# An antibody Fv against Cpar_0015, mutant by mutant

The target is the UPF0102 protein Cpar_0015 from Chlorobaculum parvum.

Target sequence: MHAPQWLGAEGETIAAKYLAAQGYRILDRNYRFHRNEIDIIALDGGVLCFIEVKTRTSIGKGHPAESVTPRKQKEIIRAATGYLAGLDDPWVTCRFDVIAVLAGSLDERSIREYEIEHLKAAFIVADEG

Starting antibody Fv, numbered sequentially along each chain: VH: QVQLQESGPGLVKPSETLSLTCTVSGFSVSKQALHWVRQAPGKGLEWLGVIYFDGDTVYNTPFTSRLTISVDTSKNQFSLKLSSVTAADTAVYYCARPDSEAFAHWGQGTLVTVSS VL: EIVLTQSPDFQSVTPKEKVTITCRASQSVLNNLHWYQQKPDQSPKLLIKHADILESGIPSRFSGSGSGTDFTLTINSLEAEDAATYYCQQSRELPFTFGQGTKLEIK

Predicted starting complex, target first:
């Protein structure tokens, strides 16, 4: 067990509630396909969003939301392919997002204060276009 | 099609509890969040709170001790209760839902007057 | 909480003229700033989302600009039907907040 595991789970819950408050429909969380995982799958209207959540306890340096490494992008795309294979609609519009949860203060086992950065379409599938 | 409609009594006596219902269609309350917003006559819009798909709520600070928002999934309805009302709580009450971060869906609003 | 301050509070304008309404946020809201039009006895109507994206069905004379803390709603050639109160709203964080409103009247 890793020491920050509750922090990541709390950050994912914060992100899911943020998205819901913004009108997204939450379809799945922690979706797994083989060894690859997607933190949140949600609908933004008719757009199917595959969302990576990054939780940071960083100092307030004004750092932008971190980009997803090419390796992680490939892992997310692979998991998304598994999800899409189970859908009836072969023409659904997809988007890959990153949400950074920037924890400002913590209680014993919760994030008390935080900031959200939502990077829509943070990366694209290279062979799609 | 997403539709929201507020209902409830139009007149409430001071110190009593204001109780409203938002009936929704075109989406499932178990997958979405819903917001309440109010507007005093001649005044601006004031966000009251949100209820999430898991029943958790966040209320605007002035209302934390008096506001209760709840959901009834079997009726596809949301409810708002505001206790200990005064004339300052006279307002049009809206339920609303964002689409793509902006409030694209509003109920028609219901006026609640607090008067003796 | 994030305070949104609109300017002006009220403006009486001649048809066909350009109208500019500003919204200043007390801290950055990135592009999470939206504009609404409200006519008497009606619900607010979304005009502009994400600072500069025109909502479907809204006339092209409406436009938005800005990011961070300073935002502008522009009506390029005012029509009589544009007499209304206009609100900005931020969705950057809870509590969601609205500007105090700008009332436009036609001369």
């Amino acid at each position: 067990m890793h020491a920050p595991q509750w922090l990541g789970a709390e950050g994912e819950t914060i992100a899911a509630k943020y998205l819901a408050a913004q009108g997204y429909r939450i379809l799945d969380r922690n979706y797994r396909f083989h060894r690859n995982e997607i933190d949140i799958i949600a609908l933004d209207g008719g757009v199917l969003c595959f969302i990576e959540v990054k939780t940071r306890t960083s100092i307030g340096k004004g750092h932008p939301a971190e980009s997803v490494t090419p390796r992680k992008q490939k892992e997310i795309i692979r998991a998304a392919t598994g999800y899409l294979a189970g859908l009836d609609d072969p023409w659904v519009t997809c988007r890959f997002d990153v949400i950074a949860v920037l924890a400002g203060s913590l209680d014993e086992r919760s994030i008390r204060e935080y900031e959200i950065e939502h990077l829509k379409a943070a990366f694209i599938v290279a062979d799609e276009g | 099609q997403v539709q929201l409609q507020e209902s409830g009594p139009g007149l409430v006596k001071p110190s009593e509890t204001l109780s409203l219902t938002c009936t929704v269609s075109g989406f499932s309350v178990s997958k979405q969040a819903l917001h309440w917003v109010r507007q005093a006559p001649g005044k601006g819009l004031e966000w009251l709170g949100v209820i999430y798909f898991d029943g958790d709520t966040v209320y605007n600070t002035p209302f934390t001790s008096r506001l209760t928002i709840s959901v009834d999934t079997s009726k596809n309805q949301f409810s708002l209760k505001l206790s200990s009302v005064t004339a300052a709580d006279t307002a049009v009450y809206y339920c609303a839902r964002p689409d793509s971060e902006a409030f694209a869906h509003w109920g028609q609003g219901t006026l609640v007057t607090v008067s003796s | 909480e994030i305070v949104l301050t609109q300017s002006p509070d009220f403006q009486s304008v001649t048809p066909k003229e350009k109208v500019t309404i500003t919204c200043r946020a007390s801290q950055s809201v990135l592009n999470n700033l939206h504009w609404y039009q409200q006519k008497p006895d009606q619900s607010p109507k979304l005009l502009i989302k994400h600072a500069d994206i025109l909502e479907s069905g809204i006339p092209s004379r409406f436009s938005g600009s800005g990011s961070g803390t300073d935002f502008t709603l522009t009506i390029n050639s005012l029509e009589a039907e544009d007499a209304a109160t206009y609100y900005c709203q931020q969705s950057r964080e809870l509590p969601f907040t609205f500007g105090q409103g700008t009332k436009l009247e036609i001369k």

All structures here are computer models, and the effects on binding are predicted from them, not measured.

## CDR-H2, CDR-H3 and the target's charged residues

We begin with heavy-chain Asp54Ile and Asp99Tyr together. Asp54 forms a salt bridge with target Lys17, while Asp99 lies near a like charge, target Asp44. Would you label this mutant a gain, a loss or neutral for binding?

Prediction: A large loss, so the starting design remains the current lead, our best so far. The model cannot place the mutant reliably on the target. Isoleucine cannot form the salt bridge, which may contribute, but either replacement could be responsible.

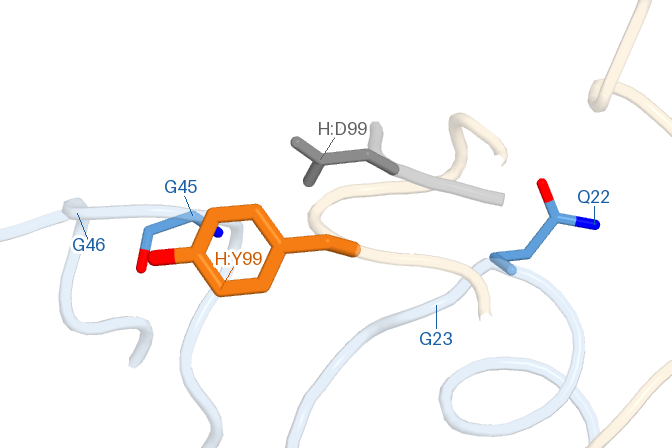
Heavy-chain Asp99Tyr with target Gln22, Gly23, Gly45 and Gly46; in the close-ups, the old side chain is gray, the new one orange and the target's residues blue. Only one of the repeated predictions is pictured each time, with dashes for its possible hydrogen bonds; the text follows the consensus of the predictions, so the two can differ.

Heavy-chain Ser100 hydrogen-bonds to target Asp44, and light-chain Phe96 just grazes target Ala21 and Gln22. Would we regret ordering heavy-chain Ser100Thr with light-chain Phe96Leu?

Prediction: Probably, since binding is expected to get far worse. No dependable pose emerges. Threonine keeps the hydroxyl but adds a methyl group, and leucine gives up the flat ring, so either might spoil a close fit.

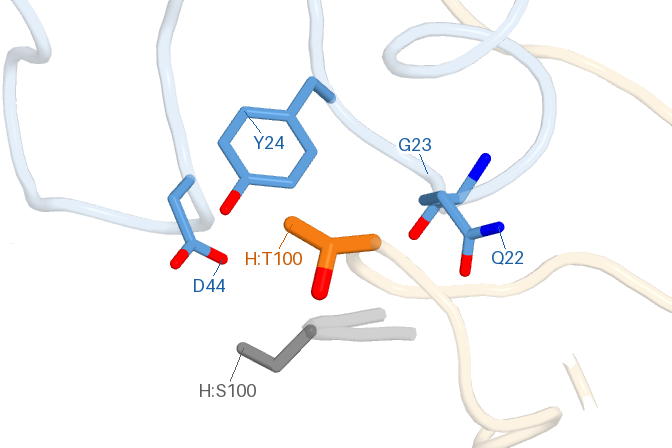
Heavy-chain Ser100Thr, overlaid on the current lead's pose, with target Gln22, Gly23, Tyr24 and Asp44.

In CDR-H3, heavy-chain Glu101 rests against target Gln22, their backbones sharing a hydrogen bond, and forms a salt bridge with target Lys120. Is the antibody a worse binder than the current lead after Glu101Leu?

Prediction: Yes, it binds far worse in the model. Where the leucine would sit is uncertain. A hydrocarbon side chain offers the lysine no opposite charge, which plausibly accounts for the loss.

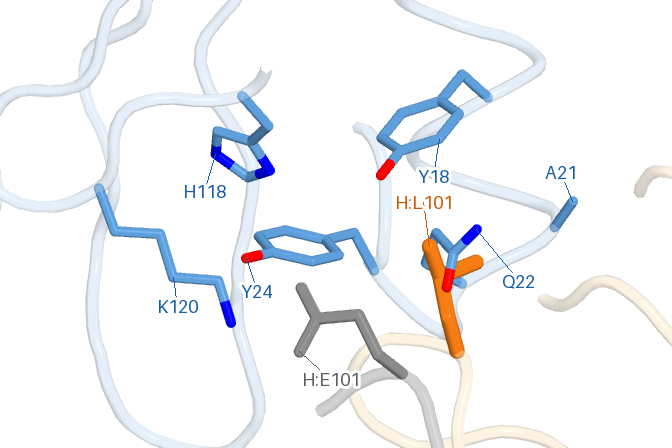
Heavy-chain Glu101Leu, overlaid on the current lead's pose, with target Tyr18, Ala21, Gln22, Tyr24, His118 and Lys120.

What happens to binding if we go with heavy-chain Glu101Gln, turning that same partner of target Lys120 into an amide?

Prediction: Computed binding gets much weaker, again without a trustworthy pose. Glutamine is polar and nearly the same shape as glutamate. Taken with the leucine result, this suggests that the negative charge itself matters.

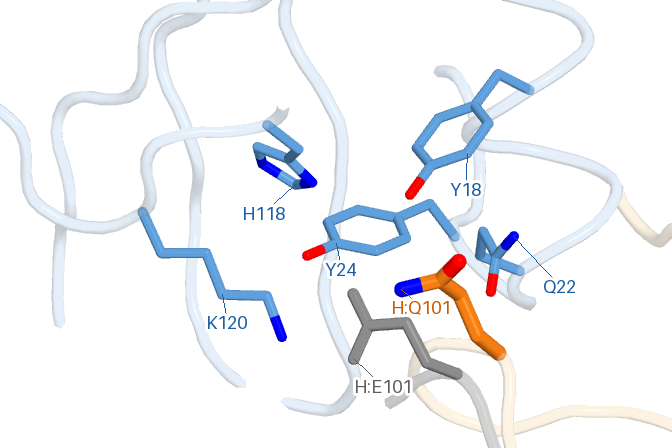
Heavy-chain Glu101Gln, overlaid on the current lead's pose, with target Tyr18, Gln22, Tyr24, His118 and Lys120.

## CDR-L3 and the end of the target helix

Light-chain Ser91 hydrogen-bonds through its backbone to target Gln22, at the end of a helix. Consider the statement that Ser91Thr would impair recognition of the target. True?

Prediction: True, modelled recognition is severely impaired. The new contacts cannot be read with confidence. Threonine has the same backbone atoms, but its branched side chain may crowd its neighbours or shift the loop. Even a backbone contact can depend on the side chain attached.

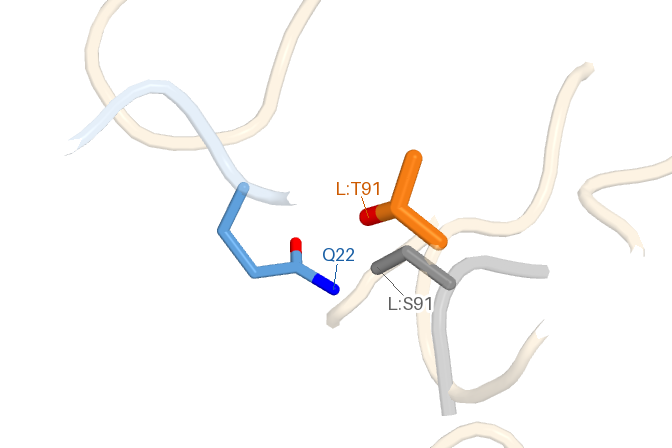
Light-chain Ser91Thr with target Gln22.

Return to light-chain Phe96, which makes only glancing contact with target Ala21 and Gln22. Is Phe96Thr on its own a gain, a loss or neutral?

Prediction: A large loss, with no settled placement on the target. Such faint contacts do not explain so big an effect. This position commonly lies where the antibody's two domains meet, so the ring may support the shape of the binding site.

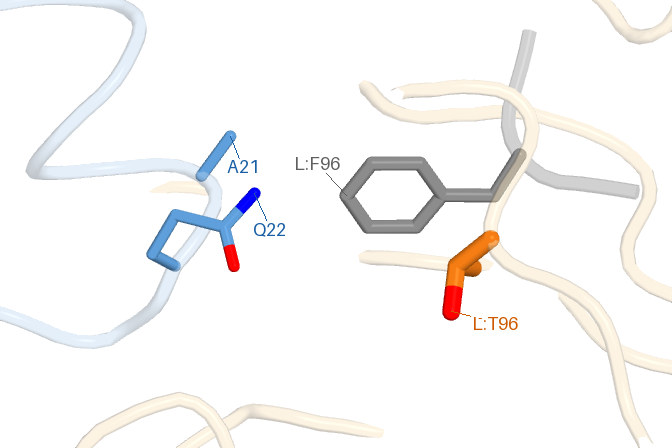
Light-chain Phe96Thr with target Ala21 and Gln22.

## CDR-H1 and CDR-H3 around target Arg25 and Asp44

Heavy-chain Asp99 puts a negative charge close to that of target Asp44. Is Asp99Ser a replacement we would regret ordering?

Prediction: Probably, because computed binding falls sharply. The model gives no reliable contacts for the serine. Removing an apparent repulsion is evidently not enough, and the acidic side chain may have another job, such as holding CDR-H3 in shape.

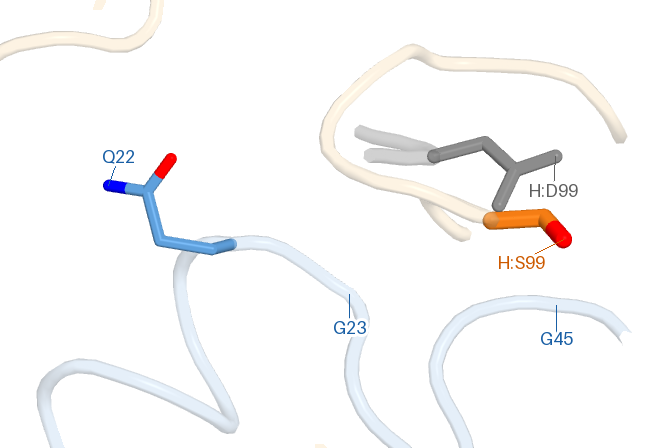
Heavy-chain Asp99Ser with target Gln22, Gly23 and Gly45.

Heavy-chain Lys31, in CDR-H1, lies against target Arg25. Heavy-chain Asp56, in CDR-H2, packs against target Lys17 and forms a salt bridge with it. Does a mutant with both Lys31Asp and Asp56Ile bind worse than the current lead?

Prediction: Yes, it is expected to bind far worse, and its pose is unresolved. An aspartate could suit the arginine, whereas isoleucine forfeits the salt bridge to the lysine. That forfeit may dominate, though this mutant cannot separate the effects.

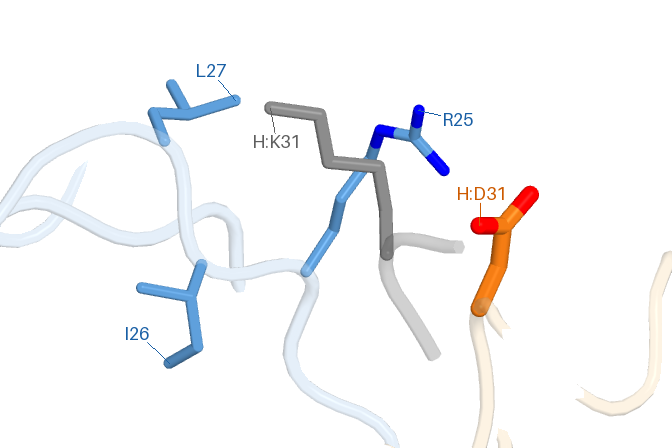
Heavy-chain Lys31Asp with target Arg25, Ile26 and Leu27.

Heavy-chain Pro98 sits against target Gln22 and Gly23, where the helix gives way to a loop, and heavy-chain Ser100 hydrogen-bonds to target Asp44. What happens if we combine Pro98Asn and Ser100His?

Prediction: Modelled binding gets much weaker, and no convincing complex emerges. Asparagine releases proline's restraint on the backbone, while histidine puts a bulky ring in place of a small hydroxyl. Either could disturb CDR-H3.

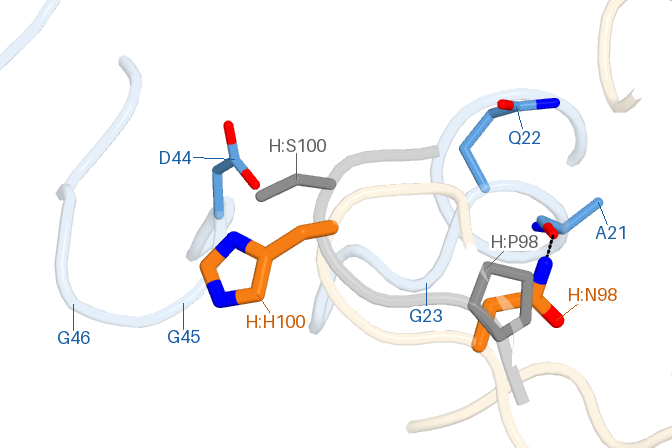
Heavy-chain Pro98Asn and Ser100His with target Ala21, Gln22, Gly23, Asp44, Gly45 and Gly46.

Heavy-chain Gln32, in CDR-H1, leans on Arg25 in a strand of the target. Suppose someone claims that Gln32Ser would impair recognition. Is that true?

Prediction: True, recognition suffers greatly in the model. The bound arrangement is uncertain, but serine may simply be too short to cover the arginine as glutamine does.

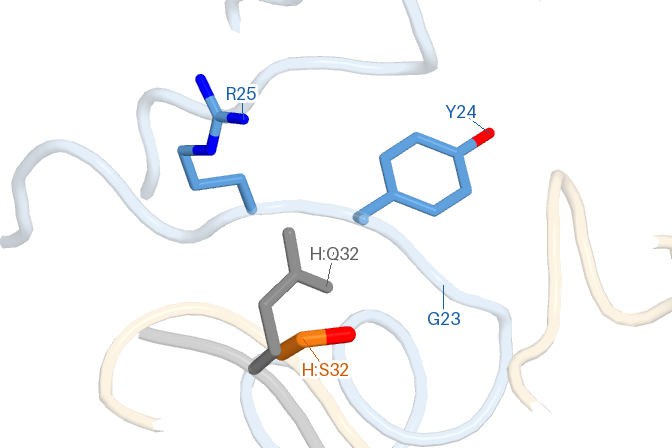
Heavy-chain Gln32Ser, overlaid on the current lead's pose, with target Gly23, Tyr24 and Arg25.

Now take heavy-chain Pro98Ala alone, exchanging the ring that meets target Gln22 and Gly23 for a methyl group. Gain, loss or neutral?

Prediction: A loss, though milder than those so far. The mutant cannot be positioned with confidence. Alanine is small and nonpolar, so it may supply some of proline's packing without its rigidity.

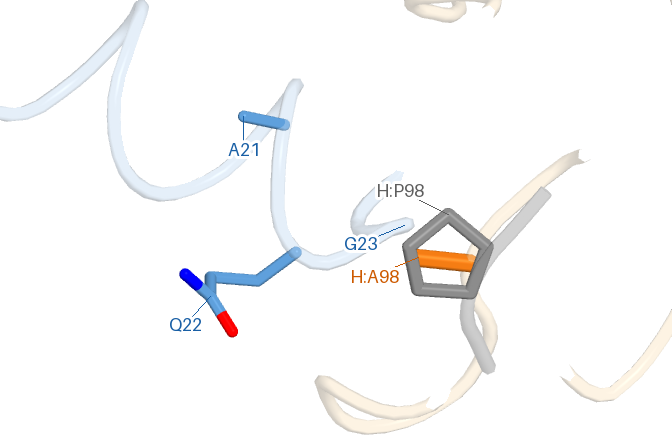
Heavy-chain Pro98Ala with target Ala21, Gln22 and Gly23.

The current lead still has heavy-chain Gln32 against target Arg25 and heavy-chain Asp99 near target Asp44. As far as binding goes, would we regret ordering Gln32Tyr with Asp99Glu?

Prediction: No, computed binding improves greatly, and this mutant becomes the current lead. Heavy-chain Tyr32 packs against target Tyr24 as well as Arg25. Heavy-chain Glu99 brushes target Gln22 and Gly45, and its charge is no longer close to target Asp44. The aromatic ring probably covers more surface, while the longer acid may keep a useful charge with less repulsion. Since they arrive together, we cannot credit either alone.

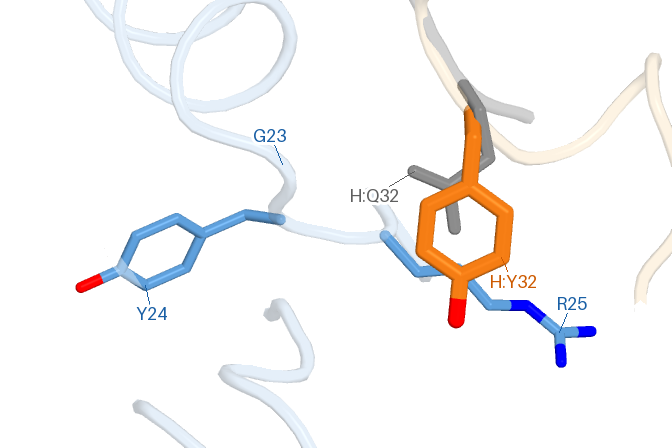
Heavy-chain Gln32Tyr with target Gly23, Tyr24 and Arg25.

## CDR-L2 at the periphery

Light-chain Ile53 has no consistent contact with the target. After Ile53Glu, is the antibody a worse binder than the current lead?

Prediction: No, it is expected to bind better, and the replacement joins the current lead. The glutamate makes no lasting contact either, so contacts do not explain the gain. Longer-range electrostatics or a better match to solvent are possibilities only.

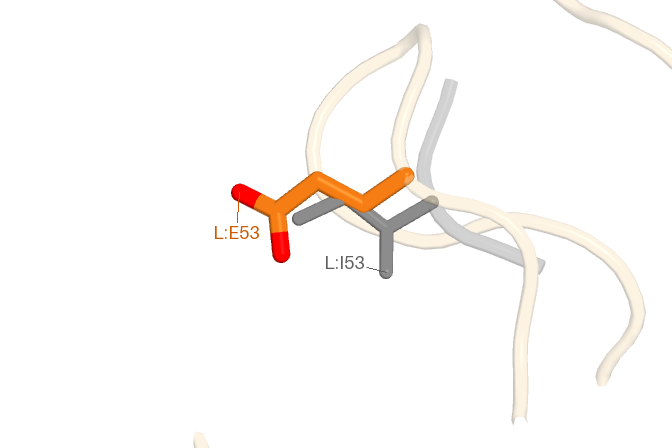
Light-chain Ile53Glu, with no target residue near enough to be drawn.

## The heavy-chain face opposite target Ala21 to Arg25

Heavy-chain His35, in CDR-H1, touches target Ala21 and hydrogen-bonds to its backbone. What happens to binding with His35Val?

Prediction: It gets much weaker in the model, which finds no reliable pose. Valine is shorter and its side chain cannot hydrogen-bond, so it probably loses this hold on the end of the helix.

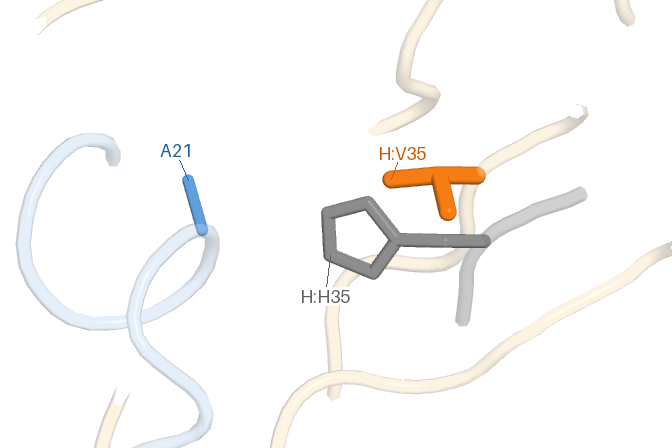
Heavy-chain His35Val with target Ala21.

Heavy-chain Pro98 still nestles against target Gln22 and Gly23 in the current lead. True or false: would Pro98Gln impair recognition?

Prediction: True, modelled recognition is badly impaired, and the glutamine's contacts remain uncertain. Alongside the alanine mutant and the pair containing asparagine, this suggests a site suited to a compact, rigid residue.

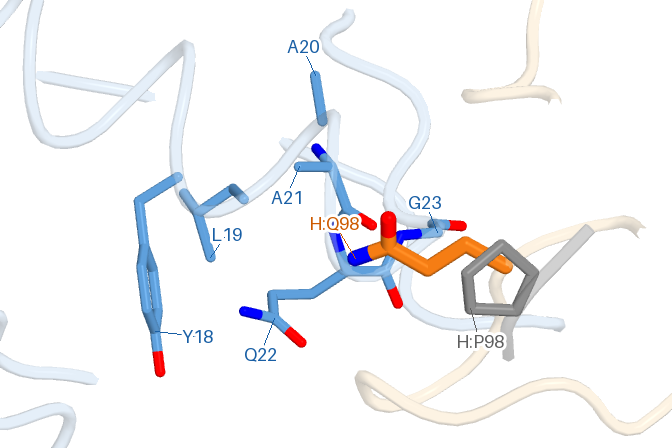
Heavy-chain Pro98Gln, overlaid on the current lead's pose, with target Tyr18, Leu19, Ala20, Ala21, Gln22 and Gly23.

In the current lead, heavy-chain Lys31 lies along target Arg25, with their positive charges close together. How would you label Lys31Asp by itself: gain, loss or neutral?

Prediction: A gain, and the replacement is carried forward. Heavy-chain Asp31 still packs against target Arg25 and now forms a salt bridge with it, probably turning repulsion into attraction. This points to heavy-chain Asp56Ile as the trouble in the earlier pairing, although the rest of the antibody has changed since then.

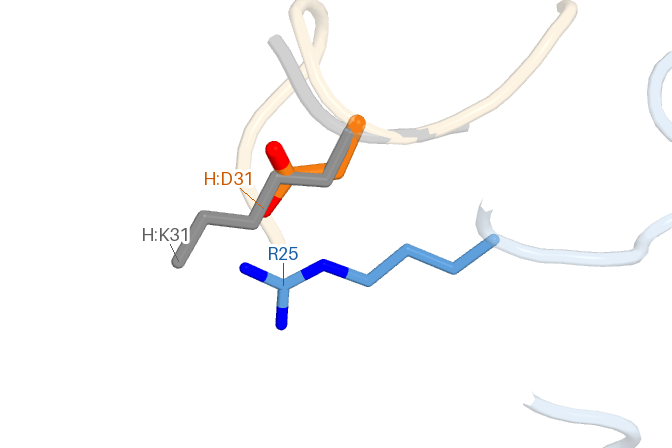
Heavy-chain Lys31Asp with target Arg25.

## The whole interface

The best design of the series carries heavy-chain Lys31Asp, Gln32Tyr and Asp99Glu, with light-chain Ile53Glu. It is predicted to bind far better than the starting design, and its interface is modelled with confidence.

Its sequence: VH: QVQLQESGPGLVKPSETLSLTCTVSGFSVSDYALHWVRQAPGKGLEWLGVIYFDGDTVYNTPFTSRLTISVDTSKNQFSLKLSSVTAADTAVYYCARPESEAFAHWGQGTLVTVSS VL: EIVLTQSPDFQSVTPKEKVTITCRASQSVLNNLHWYQQKPDQSPKLLIKHADELESGIPSRFSGSGSGTDFTLTINSLEAEDAATYYCQQSRELPFTFGQGTKLEIK

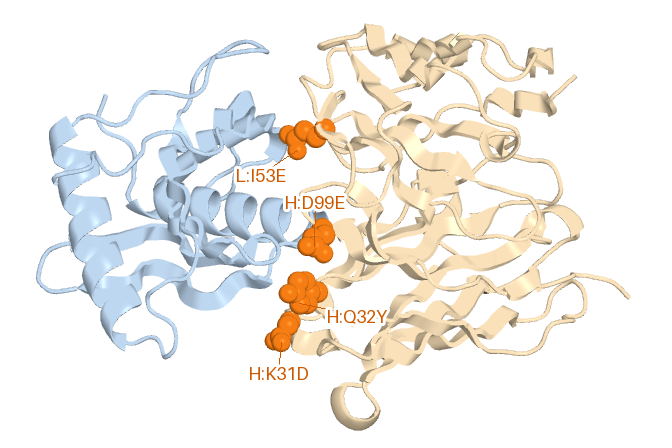
The whole final complex, with the target in pale blue, the antibody in pale orange and the side chains that differ from the start as orange spheres.

So what does this target want from a binder? The predictions favor acidic side chains opposite its basic ones: heavy-chain Asp31 at target Arg25, heavy-chain Glu101 at target Lys120, and heavy-chain Asp54 and Asp56 at target Lys17. Single replacements support Asp31 and Glu101, while the case for Asp54 and Asp56 rests on contacts and paired replacements. Glutamate is also favored at light-chain position 53, for reasons that remain unclear.

Around the end of the target helix, the predictions favor a close fit. That means hydrogen-bonding heavy-chain His35 at target Ala21, rigid heavy-chain Pro98 at target Gln22 and Gly23, and small light-chain Ser91 and aromatic light-chain Phe96 nearby. Toward the strands, they favor the combination of aromatic heavy-chain Tyr32, lying across target Gly23 to Arg25, with the longer acid of heavy-chain Glu99 beside target Gly45. Heavy-chain Ser100 supplies a small hydrogen-bonding partner for target Asp44, though no mutant tests it alone.

The predictions argue against neutralizing the salt-bridging acids, placing a positive charge beside target Arg25, shrinking heavy-chain positions 32 or 99 to serine, and reshaping the residues around the helix end, where even an added methyl group can be costly.